Minibinder variants against a probable molybdenum cofactor guanylyltransferase from Methanolobus

The binder covers a mixed surface on this probable molybdenum cofactor guanylyltransferase: a hydrophobic helix near the N terminus, the loop that follows it, an acidic stretch and a short cysteine-glycine-lysine loop. The binder is a 78-residue, three-helix protein. All structures and binding effects described here are computed, and none is measured.

Target sequence: MNTEVNAEEVSYDFISTFQRDLPVTRSSILLAGGLGTRLNGYEKALLPLEEGTFIENTLQVLESVSDEVVVSFRDEEQLDLFREYVCGKETVIDKLRNIGPLGGMLEGFKKASGEYVFVVACDMPYLNGELINLLFERLEGHDAVLPVNSSGQKEPLHAVYRRKPMLSETKRCVGEGLRSVMAPVSALDDVLFLESEEISKIDKDLLSFTNINTARDMDMLGKDKPR

Starting binder sequence: MLPEEYREVFAQFEPEDFFAYLDNQLEELENIKRENIDKLSGEEREAFMRALLREFRFVKRMMRLFKQYLKEEEEAAQ

Each mutant is made from, and ranked against, the best design so far, called the template. Mutations are always in the binder.

1. The predicted interaction between the target and the D17E mutant is essentially unaffected. Neither aspartate nor the longer glutamate makes a lasting target contact from this helix 2 position, which probably explains the tolerance. The starting design remains the template.

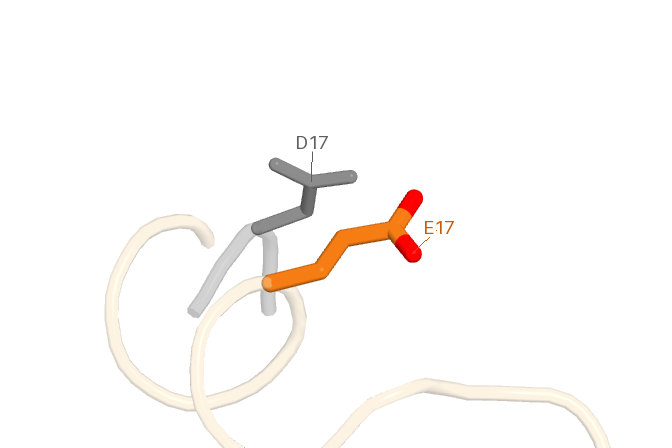
Close-up of D17E, with the old side chain gray and the new one orange; target residues, blue in close-ups, are too distant to appear here. Here and below, any dashes link polar atoms that lie close in one sampled model; the discussion ignores those that don't recur across predictions.

2. Per the model, binding after L53Y moves downward relative to the template. On helix 3, leucine rests against target G88, whereas tyrosine lies against target E63 and K89, and the binder shifts. Target E63 trades its salt bridge with binder R57 for one with K60, and binder F10 leaves target F14. The larger ring seems hard to accommodate among these neighbours.

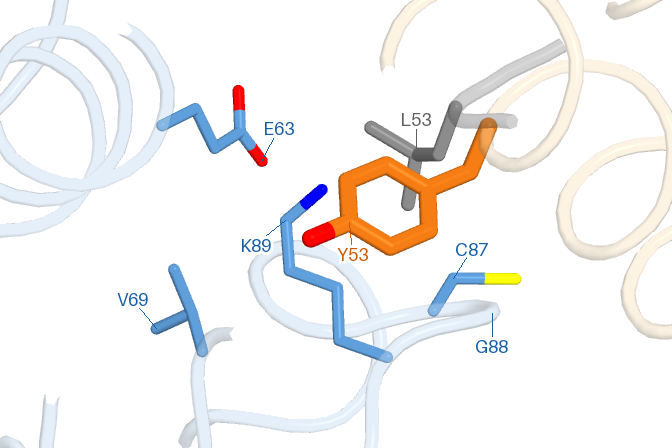
L53Y beside target E63, G88 and K89.

3. F58A leaves predicted binding about the same. The helix 3 phenylalanine covers target I15 and F18, while alanine meets target Q19. Binder F10 loses target F14, but binder F13 and F18 now reach target I15, and binder M62 reaches target F18. This repacking may compensate for the missing ring. The template keeps F58.

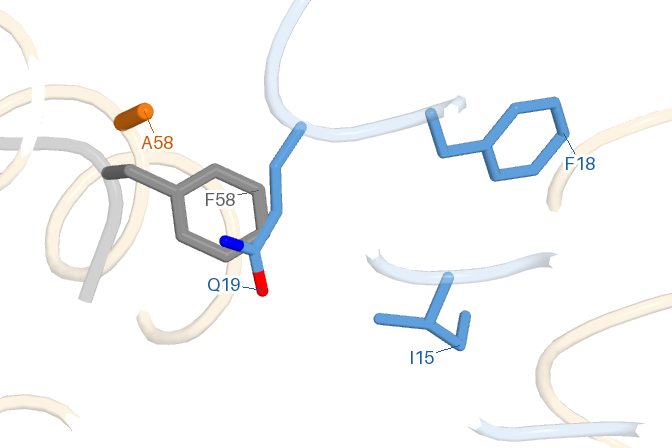
F58A with target I15, F18 and Q19.

4. The mutant combining R45K, R57M and R61K on helix 3 behaves as an improved binder in the prediction. K45 keeps the contact with target C87. R57 forms a salt bridge with target E63 but sits near the like-charged target K89; methionine instead lies along target E63, D67 and E68. K61 retains the contacts with target L22, P23 and D67, losing a hydrogen bond to T25. Binder L53 moves from target G88 to E63, which binder F56 also meets. Relief of charge repulsion may contribute, though no single mutation can be credited. This mutant becomes the template.

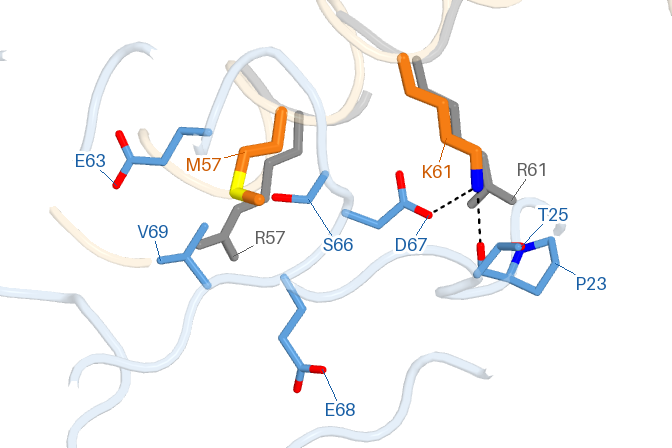
R61K and R57M among target P23, T25, E63, D67 and E68.

5. Carrying L53E, F58I and K60E, the binder is predicted to be far weaker than the template. Beforehand, L53 contacts target E63, F58 contacts target I15, Q19 and L22, and K60 contacts target S64. The mutant cannot be placed reliably, so there are no new contacts to interpret. Added carboxylates near the acidic stretch could be repelled, but the three effects cannot be separated.

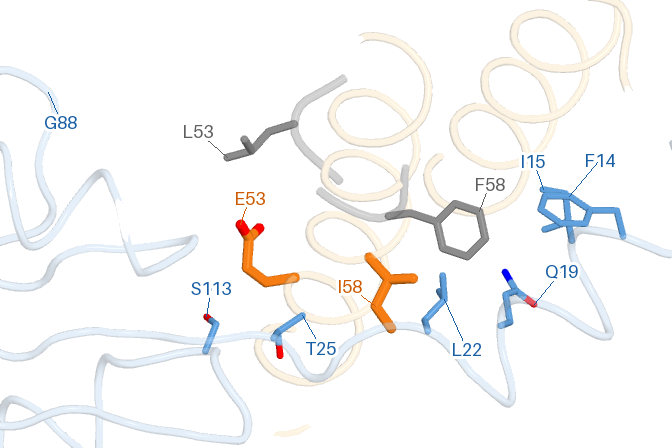
F58I and L53E with target residues including I15, Q19, L22 and G88.

6. The model's output for E46L is greatly impaired binding. From helix 3, glutamate sits against target C87 and G88 and hydrogen-bonds to the G88 backbone. Leucine cannot make that bond and only grazes the loop, while binder L53 and F56 lose target E63. The hydrogen bond plausibly holds this part of the helix in place.

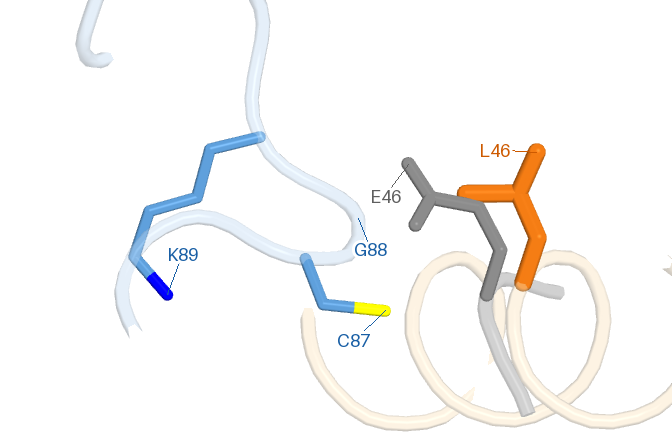
E46L at target C87, G88 and K89.

7. The modelled interaction between the target and the E46A mutant suffers. Alanine also gives up the backbone hydrogen bond and scarcely reaches target C87 and G88, although binder Y21 gains a contact with target V10. Since small and large nonpolar residues both lose ground, the polar end of glutamate appears to be what matters.

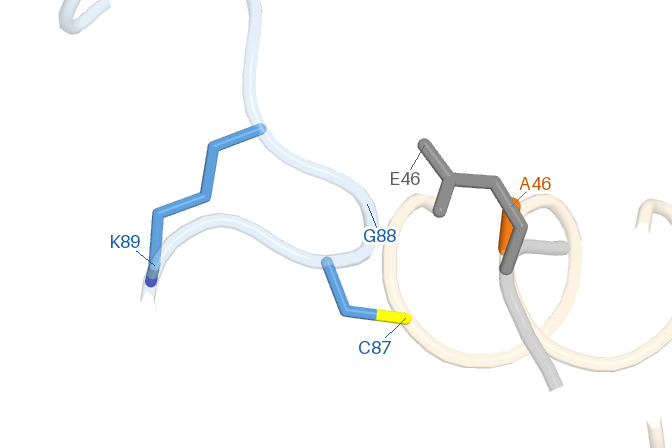
E46A at target C87, G88 and K89.

8. Computed binding after K60A moves neither up nor down to any real degree. Alanine contacts target S64 from helix 3 as lysine does, suggesting that the positive charge adds little here. The template keeps K60.

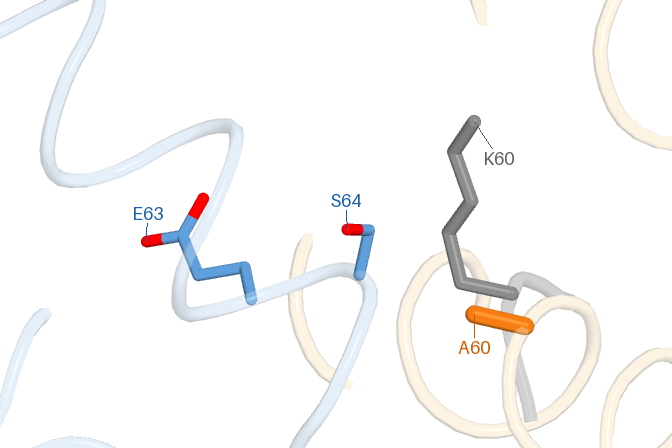
K60A near target E63 and S64.

9. L53Y, now examined with K45, M57 and K61 in place, greatly enhances predicted binding. Where leucine simply touches target E63, tyrosine hydrogen-bonds to it and lies against both E63 and K89. This comes despite lost contacts from binder E46 to target G88 (the hydrogen bond survives), binder M57 to target E68, and binder R64 to the target S64 backbone. The contrast with mutant 2 shows that context matters: replacing R57 may leave target E63 free for the tyrosine hydroxyl, although positions 45 and 61 also differ. This mutant becomes the template.

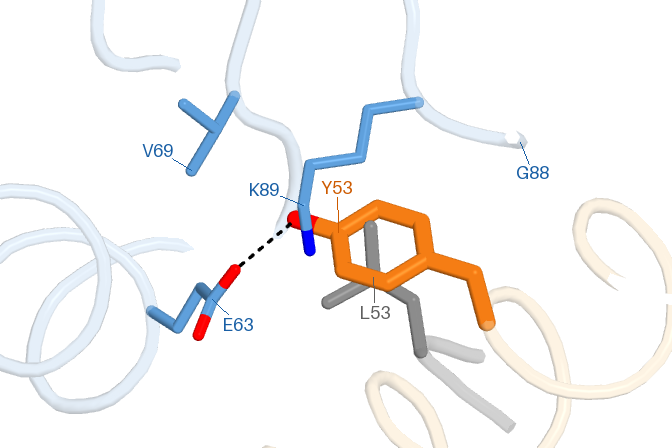
L53Y with target E63, V69, G88 and K89.

10. Mutant M57Y behaves as a severely compromised binder in the model. Tyrosine keeps methionine's contacts with target E63 and D67, adds E68 and V69, and hydrogen-bonds to the V69 backbone. However, binder Y53 and F56 both lose target E63. The bulky ring apparently gains its contacts at the expense of more valuable ones.

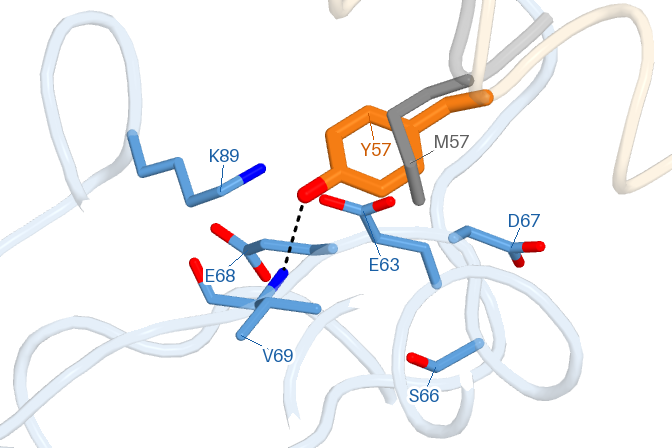
M57Y among target E63, D67, E68 and V69.

11. With M57N, the binder is expected to be much weaker than the template. The shorter, polar asparagine hardly reaches target E63 and D67. Binder F56 and K60 come away from target E63 and S64, and binder F18 from target F14. Methionine's length and flexibility probably fill this space better.

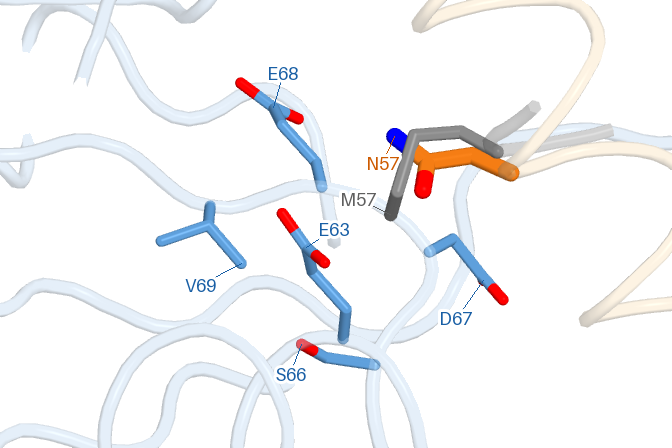
M57N facing target E63, S66 and D67.

12. For R50K, M57R and M62F together, the model reports heavily impaired binding. On helix 3, K50 makes firmer contact with target G88, and F62 reaches target F14 and L22 as well as F18. R57 keeps target D67 but not E63, which binder Y53 and F56 also lose. The resemblance to mutant 10 points to position 57, without isolating it.

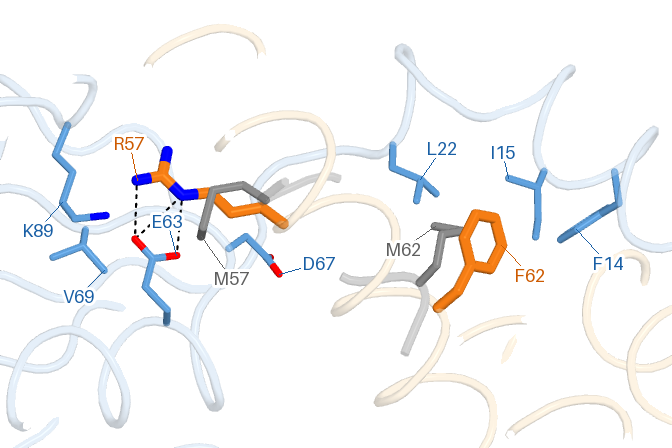
M57R and M62F with target F14, L22, E63, D67 and K89.

13. The predicted interaction between the target and the R64E mutant suffers badly. Although close to target R26, this helix 3 arginine contacts target V65 and forms a salt bridge with D67. Glutamate holds no stable contact, and is probably repelled by that aspartate. Binder K60, K61 and K71 also lose their respective links to target S64, P23 and E137.

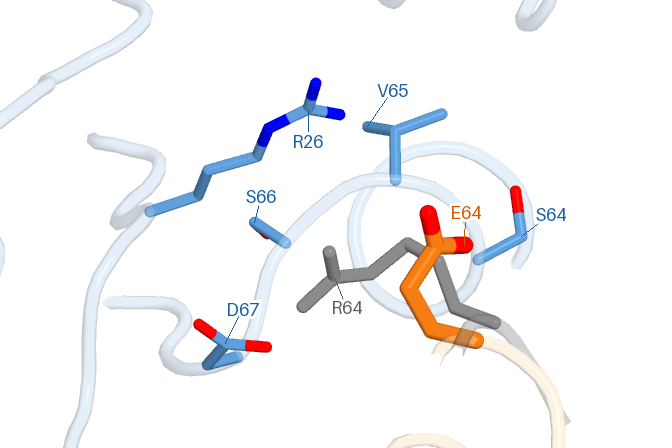
R64E near target R26, V65 and D67.

14. Per the model, K60R moves binding downward from the template. Lysine rests against target S64, whereas arginine only brushes target E63 and S64, and binder F18 loses target F14. Given that alanine is tolerated in the previous template, the bulky guanidinium group may simply fit poorly.

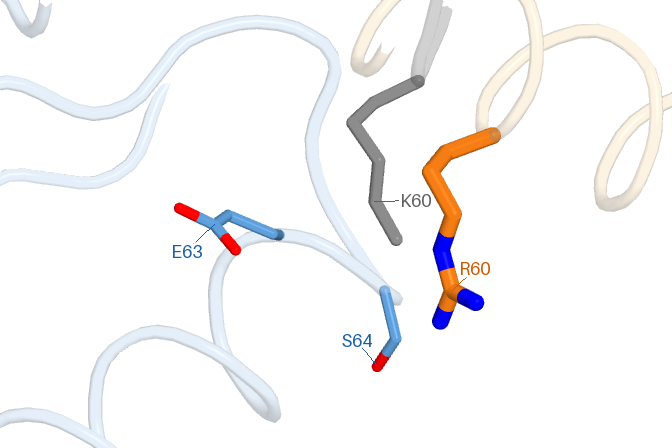
K60R near target E63 and S64.

15. V59M has no appreciable effect on computed binding. Valine on helix 3 has no persistent target contact, and methionine only skims target I15, so the position seems peripheral. The template keeps V59.

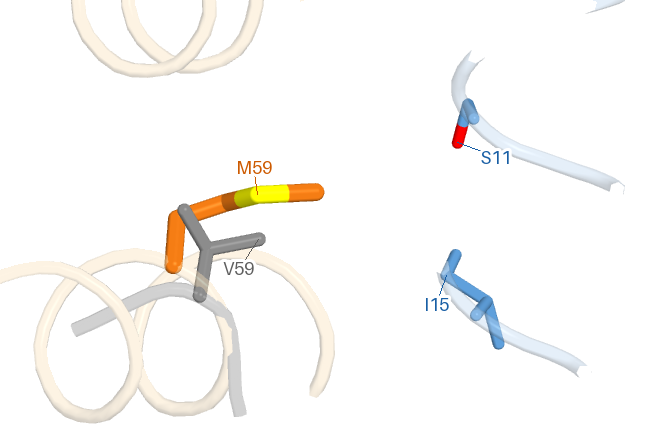
V59M with target S11 and I15.

16. Mutant Q25W is modelled as a binder roughly equivalent to the template. Both side chains contact target I15 from helix 2. The large indole finds no further partner, which may be why it adds nothing, and it is not carried forward.

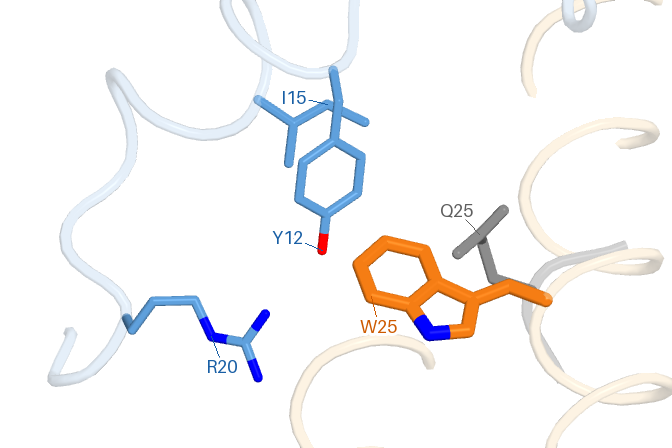
Q25W with target Y12, I15 and R20.

17. Carrying Y6L, D17L and M57K, the binder is predicted to be far weaker than the template. Beforehand, Y6 on helix 1 covers target F18 and L22, D17 lightly touches target A7, and M57 lies against target E63 and D67. No dependable arrangement emerges for the mutant, so contacts cannot explain the loss. M57K is a reasonable suspect given the other results at that position, but removing the Y6 ring could also matter.

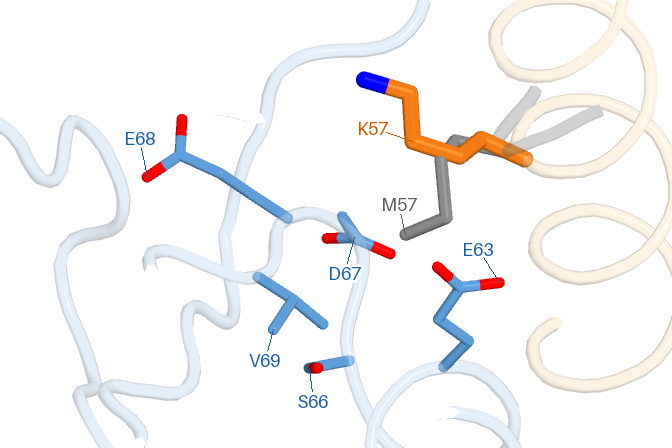
M57K among target E63, D67, E68 and V69.

The best design overall is mutant 9, which carries R45K, L53Y, R57M and R61K. Its predicted binding is far better than that of the start, and its interface is modelled with confidence.

Final binder sequence: MLPEEYREVFAQFEPEDFFAYLDNQLEELENIKRENIDKLSGEEKEAFMRALYREFMFVKKMMRLFKQYLKEEEEAAQ

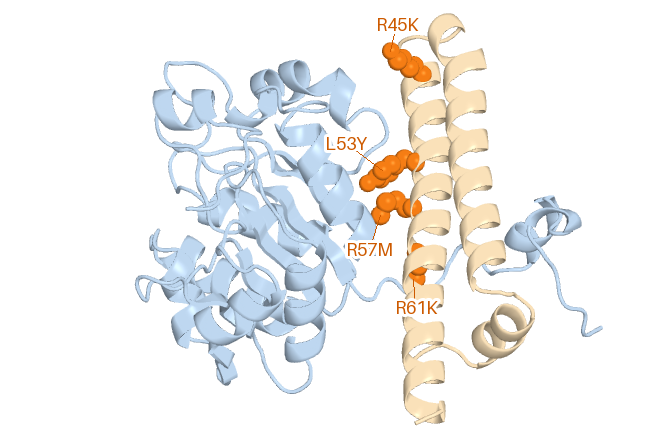
The final complex, with the target pale blue, the binder pale orange and the side chains that differ from the start as orange spheres.

The predictions favor a binder whose third helix meets target E63 with uncharged side chains: a hydrogen-bonding tyrosine at 53, supported by a flexible methionine at 57, with F56 alongside. On either side, they favor glutamate at 46 for the target G88 backbone and arginine at 64 for target D67, which binder K61 also engages. Binder Y6, V9, F10, F13, F18, Y21, F58 and M62 cover the hydrophobic patch around target F14, I15 and F18, although the F58 ring is dispensable in the starting design.

Larger side chains at binder positions 17, 25 and 59 bring no predicted gain in the single mutants tried. The changes to avoid are nonpolar residues at 46, an acid at 64, arginine at 60, and bulky aromatic or short polar residues at 57, where positive charge is also suspect. Extra contacts are not favored when they cost binder Y53 and F56 their hold on target E63.